Biochemist: The target is an Impact N-terminal domain-containing protein from Bacteroidota, possibly a single domain of it, and the binder is a nanobody, numbered sequentially along its chain.

Target: MENYLTLAGSAEGGYTDRGSRFLAYLYPVWDEAEALVQVEARRREHHAARHVCWGVVLQADGSFTRGSDDGEPSGTAARPIVGALRSAGLTRVVGIVVRYFGGIKLGVPGLIAAYRGAVQDALARAELARREVENLLEIQFAYAAQPRVMQAVKAAGARVLREEWGEAGRLEVACGVGAVSLLSNTLCGLGVQVLDLGEWKG

Starting nanobody: QVQLVESGGGLVQAGGSLRLSCAASGSISDFFKMGWYRQAPGKQRDFLAVILNTGYAVYADSVKGRFTISRDNAKNTAYLQMNSLKVEDTAVYYCAAISIGEGIRNYWGQGTQVTVSS

Computed backbone of the complex, before any changes:
């Protein structure tokens, strides 16, 4: 069964070097839109800060990343933030780091260390969660097939999310990604219509 | 199957030092973080220190500067060097670890007694 590691909830941390303060905020997020909601909230909260940098790791395999240096030198903030999250093996997490300048310039190596360190401090305080990768399947079937459909769904370990009854039966099920092909093939063998609607958020 | 075993506790005079060890027995797992806690008689279990698999460490204010956490990832072992011990450091010291292998699992050791006499 394919799974991924993420945060159970939000986490916060900090890092200080020569008077500069770096405040880290980590959130579990499903997509980039959710990440940007958190970034904008931190920007409002810290409206006096010149830099609100961020990085996000997305997809179950952590293959998608995005971020912003928000006026820091290129590669000094978003990349270390993403790097810290990926080194911890996390995905579907946004890291946001707000910087207040302390009067002494840190240089590029100092900035990289500070952004990474702030995220690492938050990770040390964080609680983790493991999530299963599931697909949403829509199943339509004649009532005569119902016992065999329900048996197949149960055998796959799938969870029934919704049932509808009209001229025919209709189910929406959450099915672990590793069982989708077998369940779909079994149902097709029964003459049952199956539509794979993609990854289920939960 | 995985057990955490603390060692290095005992009786020590105030101002002295002890080094606690926490070794994982059983199959080797990658621990995301390992930490130390303590519980004095009649009190809640208190956080002392935690160290990430990257080596980054966090300390409770009460022990910062006196205690140092470290780890040996190859041995799945964490250490707590305790210096300048005080009578109020008397407690049972527990090791904890979080594995991120097949699932997230929290492990606790059985504890080791540290007694600091004046």
């Amino acid at each position: 069964m394919e799974n991924y590691l993420t945060l159970a909830g939000s986490a916060e941390g900090g890092y200080t070097d020569r008077g500069s303060r770096f405040l880290a905020y980590l959130y579990p997020v499903w997509d980039e839109a959710e990440a940007l909601v958190q970034v904008e909230a931190r920007r409002r909260e810290h409206h006096a800060a010149r830099h609100v940098c961020w990085g996000v790791v997305l997809q179950a395999d952590g293959s998608f990343t995005r971020g912003s240096d928000d006026g820091e030198p290129s590669g000094t903030a978003a990349r270390p933030i993403v790097g810290a999250l990926r080194s911890a093996g996390l995905t579907r997490v946004v890291g946001i780091v707000v910087r207040y300048f302390g009067g002494i310039k840190l240089g590029v190596p100092g900035l990289i260390a500070a952004y990474r360190g702030a995220v690492q401090d938050a990770l040390a305080r964080a609680e983790l969660a493991r999530r299963e990768v599931e697909n949403l399947l829509e199943i339509q079937f004649a009532y005569a097939a119902q016992p065999r459909v329900m048996q197949a769904v149960k055998a796959a370990g799938a969870r029934v999310l919704r049932e509808e009854w009209g001229e025919a039966g209709r189910l929406e099920v959450a099915c672990g990604v590793g069982a989708v092909s077998l369940l779909s093939n079994t149902l097709c063998g029964l003459g049952v219509q199956v539509l794979d609607l993609g990854e289920w958020k939960g | 199957q995985v057990q955490l075993v603390e060692s290095g506790g005992g009786l020590v005079q105030a101002g002295g030092s002890l080094r606690l060890s926490c070794a994982a027995s059983g199959s080797i797992s990658d621990f995301f973080k390992m930490g130390w806690y303590r519980q004095a008689p009649g009190k809640q279990r208190d956080f002392l220190a935690v160290i990430l698999n990257t080596g980054y460490a966090v300390y409770a204010d009460s022990v910062k500067g006196r205690f140092t956490i470290s780890r040996d990832n190859a041995k799945n072992t964490a250490y707590l060097q305790m210096n300048s011990l005080k009578v109020e450091d008397t407690a049972v010291y527990y090791c904890a670890a979080i594995s991120i292998g097949e699932g997230i699992r929290n492990y606790w050791g059985q504890g080791t007694q540290v007694t600091v006499s004046s």

Where is the site?

Structural biologist: It spans the target's helical stretch from Gly117 to Arg125, the loop at Ala126 and the strand from Leu128 to Arg130, plus Leu5 and Ala88. All structures and binding effects here are computed and would need experimental confirmation.

Biochemist: Each design is compared with the parent sequence, the best so far. Is Phe32→Ile/Lys33→Trp bad news for binding?

Structural biologist: Yes, predicted binding suffers badly. In the parent's CDR1, Phe32 rests against the target's Ala88 and Leu128, while Lys33 hydrogen-bonds to the target backbone at Ala124 and Ala126. The variant has no reliable pose. Losing either the ring or the lysine's amino group could be responsible.

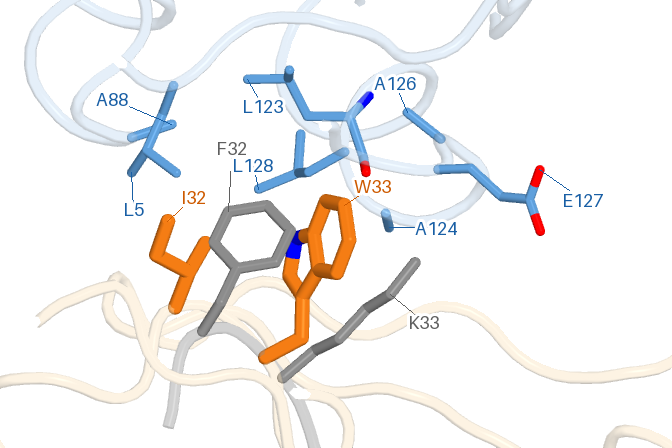
Phe32→Ile/Lys33→Trp near Ala88, Ala124, Ala126 and Leu128, with old side chains gray, new ones orange and target residues blue. The close-ups each come from a single predicted structure, whose polar contacts are dashed; the description keeps to bonds found in a majority of the models.

Biochemist: Does Ile98→Leu weaken or strengthen the association?

Structural biologist: It is predicted to strengthen it. Ile98 in CDR3 has no stable contact, whereas leucine, branching farther from the backbone, reaches the target's Leu128. The binder's Phe32 also gains the target's Leu123, although its Val58 loses packing on Ala124. Better hydrophobic fit probably explains the gain, and this becomes the parent sequence.

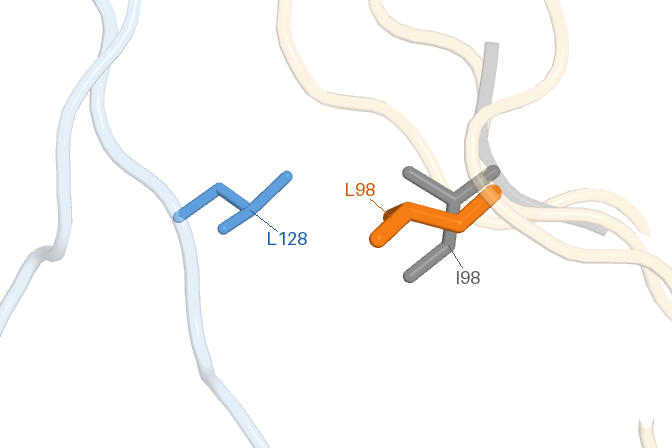
Ile98→Leu beside the target's Leu128.

Biochemist: Tell me if Thr54→Tyr/Gly101→Ser compromises binding.

Structural biologist: Yes, severely in the prediction. Thr54 in CDR2 touches the target's Ser87 and hydrogen-bonds to Gln120, and the backbone of Gly101 in CDR3 bonds to the target's Arg130. No convincing complex emerges after the change. Tyrosine may be too long to stand in for threonine, but the pair leaves the cause open.

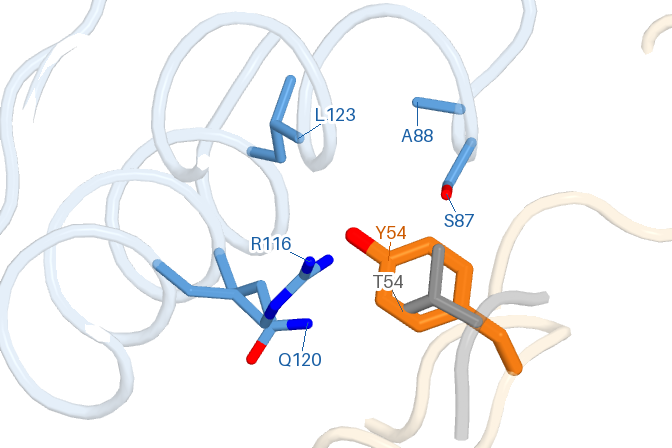
Thr54→Tyr near the target's Ser87 and Gln120.

Biochemist: Does Leu52→Glu/Leu98→Ala retain less affinity than the parent sequence?

Structural biologist: Yes, far less predicted affinity, with no dependable placement. Leu52 in CDR2 lies on the target helix at Gln120, Leu123 and Ala124, and Leu98 meets the target's Leu128. Putting a charge on a largely nonpolar patch and shortening the other leucine could each be costly.

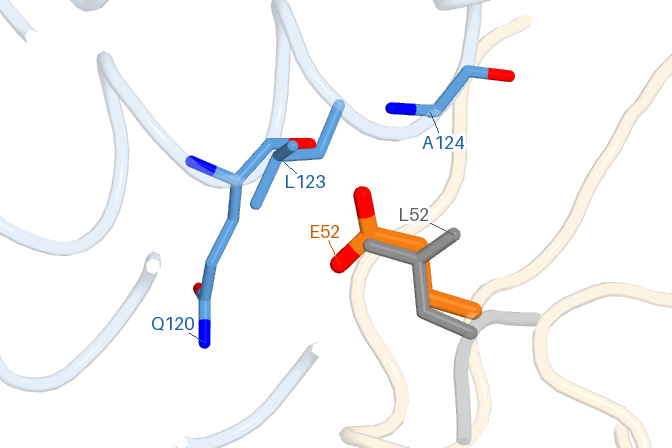
Leu52→Glu by the target's Gln120, Leu123 and Ala124.

Biochemist: Would Ile104→Gly likely compromise the binder's hold?

Structural biologist: Yes, the modelled hold is much weaker, and the pose becomes uncertain. Ile104 in CDR3 covers the target's Leu5, Leu128, Ala129 and Arg130. Glycine has no side chain to cover that strand surface, and it may loosen the loop as well.

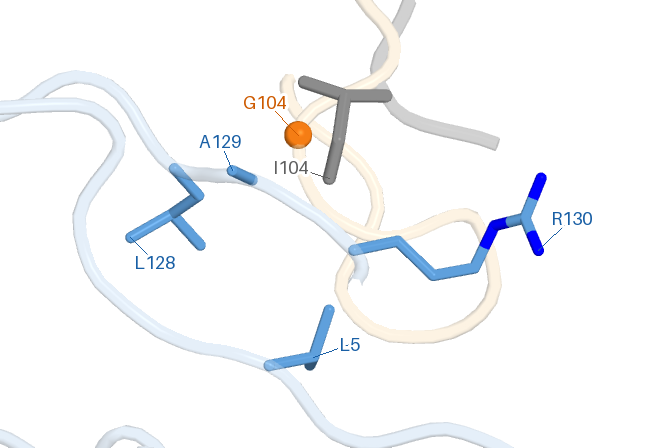
Ile104→Gly opposite the target's Leu5, Leu128, Ala129 and Arg130.

Biochemist: Does Phe32→Val sacrifice binding strength?

Structural biologist: Yes, a great deal of computed strength. The parent's ring bridges the target's Ala88, Leu123 and Leu128, while the valine variant finds no trustworthy pose. This substitution stands alone, so hydrophobicity by itself seems insufficient here: a short, branched side chain probably cannot span the patch.

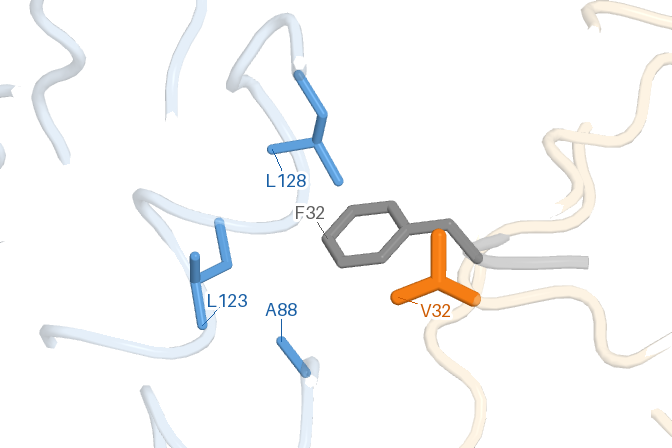
Phe32→Val among the target's Ala88, Leu123 and Leu128.

Biochemist: Is Tyr56→Glu bad news for binding?

Structural biologist: Yes, expected binding drops sharply. Tyr56 in CDR2 leans on the target's Gln120 and Asp121, and with glutamate the binder cannot be placed reliably. I infer that a negative charge next to Asp121 is unwelcome.

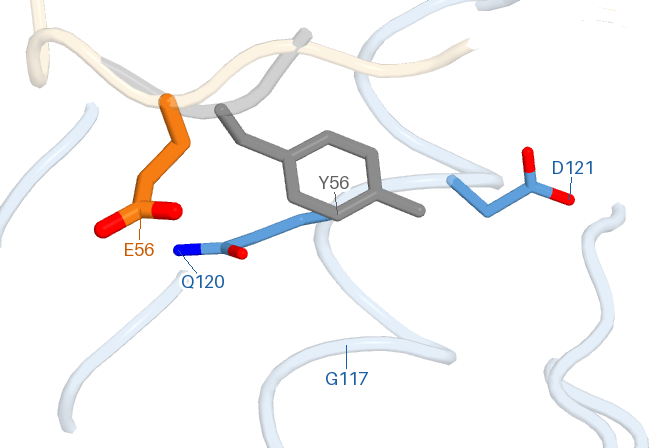
Tyr56→Glu near the target's Gln120 and Asp121.

Biochemist: Does Val50→Trp/Thr54→Asn weaken or strengthen the association?

Structural biologist: It weakens it greatly in the model, leaving no credible pose. Val50 in CDR2 only grazes the target's Ala124, so tryptophan may find too little room. Asparagine remains polar but might not reproduce threonine's hydrogen bond to the target's Gln120. Their effects cannot be separated.

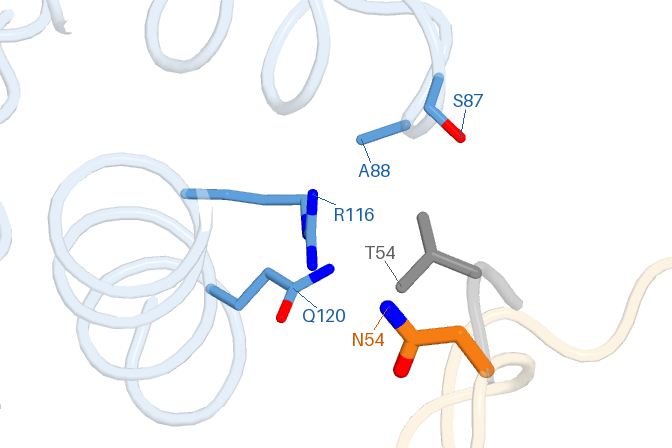
Thr54→Asn near the target's Ser87 and Gln120.

Biochemist: Tell me if Leu52→Met/Gly101→Gln compromises binding.

Structural biologist: Yes, predicted binding is heavily compromised, and the docking is unresolved. Methionine is hydrophobic but may fit the target's Gln120, Leu123 and Ala124 less snugly than leucine. Glutamine could instead disturb the loop's backbone bond to the target's Arg130.

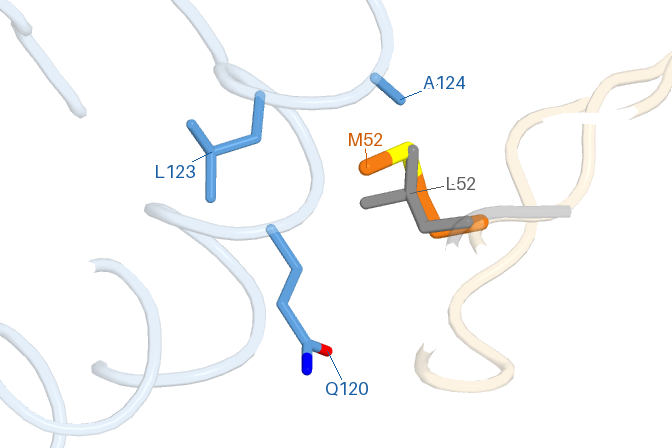
Leu52→Met by the target's Gln120, Leu123 and Ala124.

Biochemist: Does Asn53→Leu/Tyr56→Ala retain less affinity?

Structural biologist: No, computed affinity is about the same, and the parent sequence stays. In CDR2, Asn53 skims the target's Ser87 and Ala88, and leucine skims only Ser87. Ala56 keeps the contact with Gln120 but loses Asp121. Meanwhile, the binder's Val50 and Val58 settle onto the target's Ala124, and Val58 onto Asp121 too, perhaps compensating. The ring at 56 is dispensable in this combination, which supports charge as glutamate's problem.

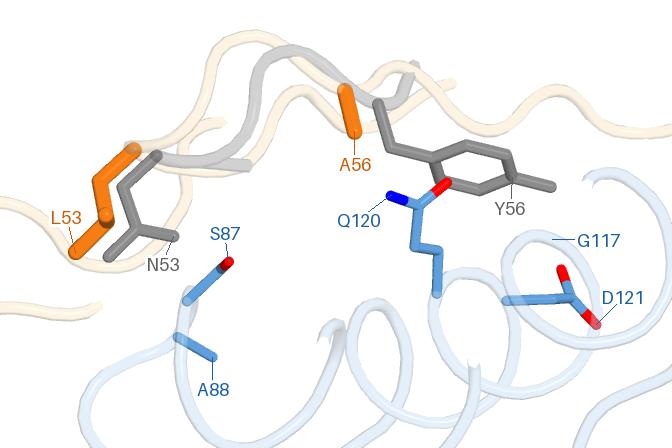
Asn53→Leu/Tyr56→Ala near the target's Ser87, Ala88, Gln120 and Asp121.

Biochemist: Would Ile100→Trp likely compromise the hold?

Structural biologist: Yes, the expected hold is far poorer, with no well-defined complex. Ile100 in CDR3 sets its side chain against the target's Leu5 and bonds through its backbone to Arg130. The large indole probably cannot fit while keeping that backbone in position.

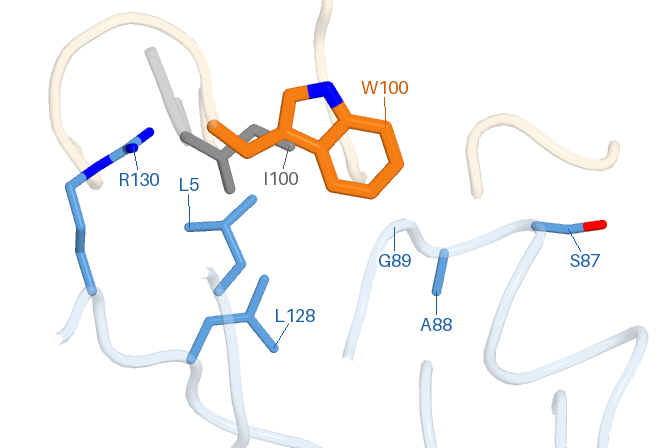
Ile100→Trp near the target's Leu5, Leu128 and Arg130.

Biochemist: Does Val58→Thr/Ile104→Val sacrifice binding strength?

Structural biologist: No, predicted strength improves. Val58 in CDR2 hardly reaches the target's Asp121 and Ala124, whereas the similarly shaped threonine offers a hydroxyl and hydrogen-bonds to Asp121. Val104 still covers the target's Leu128 and Ala129, though it gives up packing on Leu5 and Arg130. The new bond is a plausible contributor, but neither substitution is isolated. Both enter the parent sequence.

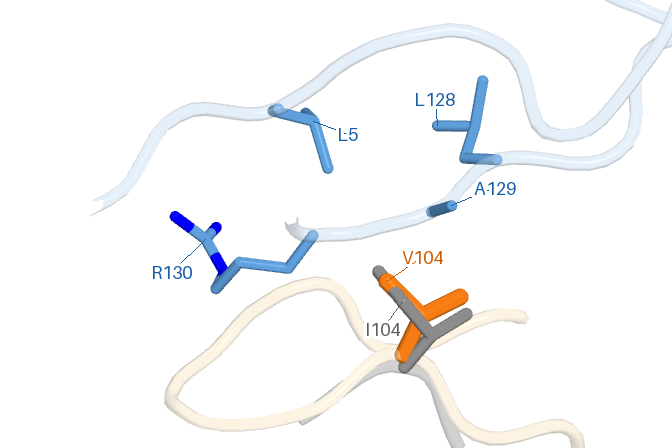
Ile104→Val opposite the target's Leu5, Leu128, Ala129 and Arg130.

Biochemist: Is Lys33→Val/Thr58→His bad news for binding?

Structural biologist: Yes, modelled binding deteriorates markedly, and no pose is secure. Valine cannot make lysine's hydrogen bonds to the target backbone at Ala124 and Ala126. The bulkier histidine may also miss threonine's bond to the target's Asp121. Either loss could matter.

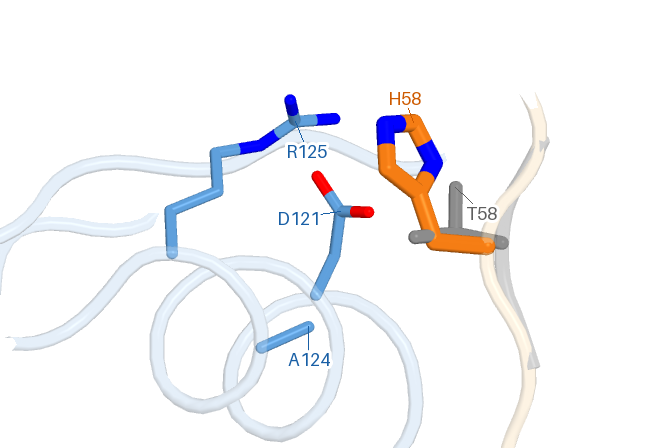
Thr58→His, laid onto the earlier design's pose, near the target's Asp121, Ala124 and Arg125.

Biochemist: Does Ile100→Val/Gly103→Glu weaken or strengthen the association?

Structural biologist: It strengthens the predicted association, so both substitutions join the parent sequence. Val100 preserves the packing on the target's Leu5 and the backbone bond to Arg130. Position 103 in CDR3 makes no lasting contact as either glycine or glutamate. The contacts don't explain this improvement.

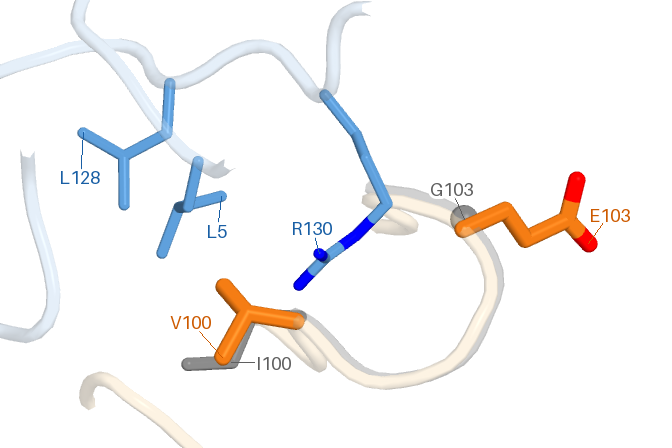
Ile100→Val/Gly103→Glu with the target's Leu5, Leu128 and Arg130.

Biochemist: Tell me if Val100→Phe compromises binding.

Structural biologist: Yes, computed binding is weaker. Phenylalanine keeps the contacts with the target's Leu5 and Arg130 and adds Leu128, while the binder's Asn106 gains a hydrogen bond to the target's Glu127. The added contacts don't account for a decline. Together with the tryptophan result, it suggests that bulk here strains the fit.

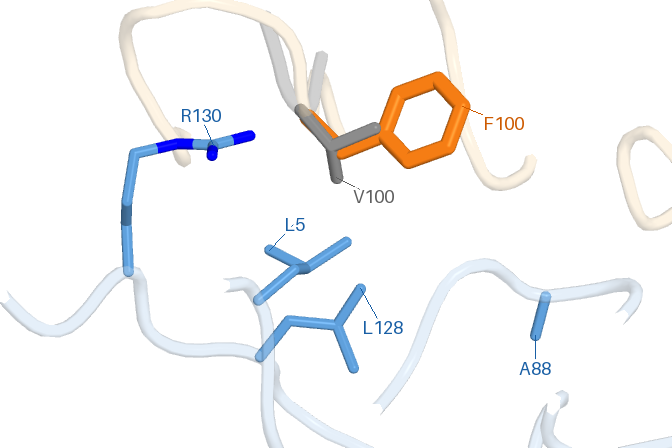
Val100→Phe near the target's Leu5, Leu128 and Arg130.

Biochemist: Does Leu52→Trp/Val104→Leu retain less affinity?

Structural biologist: Yes, much less is predicted, and the binder's position is in doubt. In the parent, Leu52 sits on the target's Gln120, Leu123 and Ala124, and Val104 lies along Leu128, Ala129 and now Arg130 again. Tryptophan may crowd the helix, or leucine's different branching may suit the strand poorly.

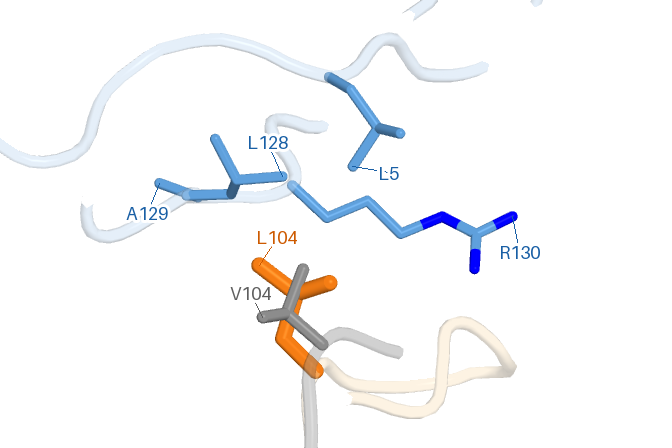
Val104→Leu opposite the target's Leu128, Ala129 and Arg130.

Biochemist: Would Gly101→Thr likely compromise the hold?

Structural biologist: Unlikely; the modelled hold stays about the same, so the parent sequence stands. Glycine's backbone bond to the target's Arg130 gives way to a faint touch from threonine. Neither that bond nor glycine appears essential, which cautions against blaming position 101 for the earlier serine and glutamine pairs.

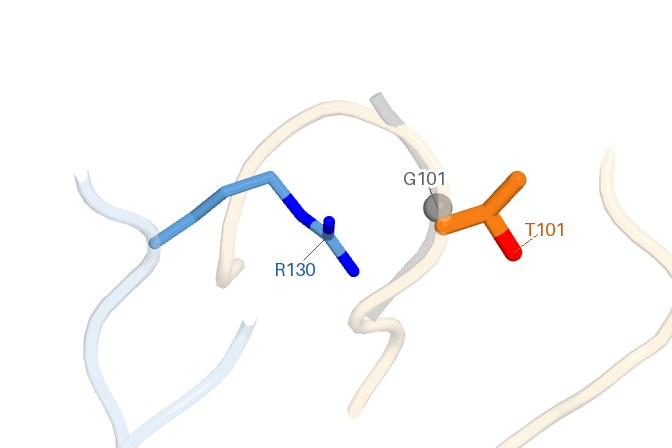
Gly101→Thr beside the target's Arg130.

Biochemist: Does Tyr56→Trp sacrifice binding strength?

Structural biologist: No, expected strength is roughly preserved, and tyrosine stays. In this parent, it contacts the target's Gln120, Asp121 and Ala124 and hydrogen-bonds to Asp121. Tryptophan loses that bond and Ala124, keeps packing on Gln120 and Asp121, and reaches Tyr15 and Gly117. The broader surface may offset the lost bond.

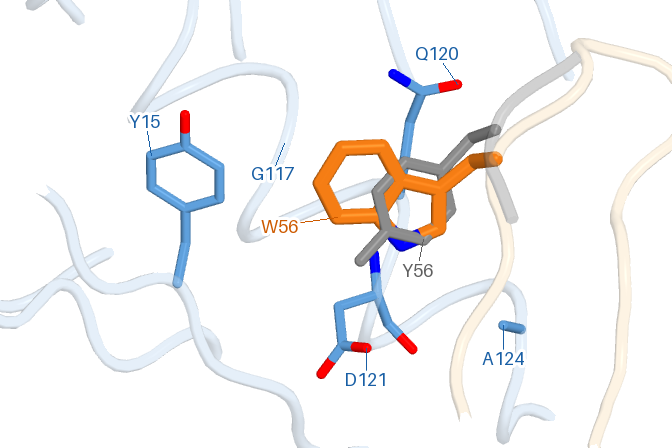
Tyr56→Trp near the target's Tyr15, Gly117, Gln120 and Asp121.

Biochemist: Which design is best overall?

Structural biologist: The one carrying Val58→Thr/Ile98→Leu/Ile100→Val/Gly103→Glu/Ile104→Val. Its predicted binding is far better than the starting nanobody's, and its interface is modelled with confidence.

Final nanobody: QVQLVESGGGLVQAGGSLRLSCAASGSISDFFKMGWYRQAPGKQRDFLAVILNTGYATYADSVKGRFTISRDNAKNTAYLQMNSLKVEDTAVYYCAALSVGEEVRNYWGQGTQVTVSS

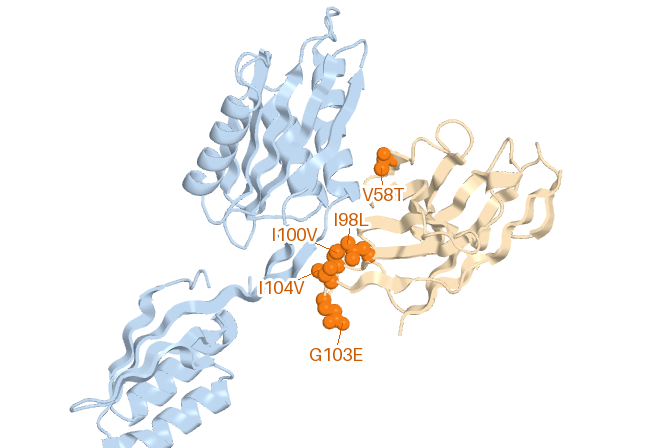
The whole final complex, with the target pale blue, the binder pale orange and side chains that differ from the start as orange spheres.

Biochemist: So what does this target want from a binder?

Structural biologist: The predictions favor closely fitting hydrophobic side chains bordered by hydrogen bonds. The binder's Phe32 covers the target's Ala88 and Leu128, and Leu98 adds to the packing on Leu128. Compact, branched residues suit the strands: valine at binder position 100, against Leu5 with a backbone bond to Arg130, and valine or isoleucine at 104, over Leu128 to Arg130.

Along the target helix, they favor the binder's Leu52 on Gln120, Leu123 and Ala124, Lys33 bonding to the backbone at Ala124 and Ala126, and the hydroxyls of Thr54 and Thr58 meeting Gln120 and Asp121, respectively. The evidence for those four comes only from paired substitutions, as does that for Glu103, whose role is unexplained. Binder position 56 accepts tyrosine or tryptophan, and 101 glycine or threonine.

The changes to avoid, by these predictions, are shrinking Phe32, stripping the side chain from 104, placing an aromatic ring at 100, and putting a negative charge at 56 beside the target's Asp121.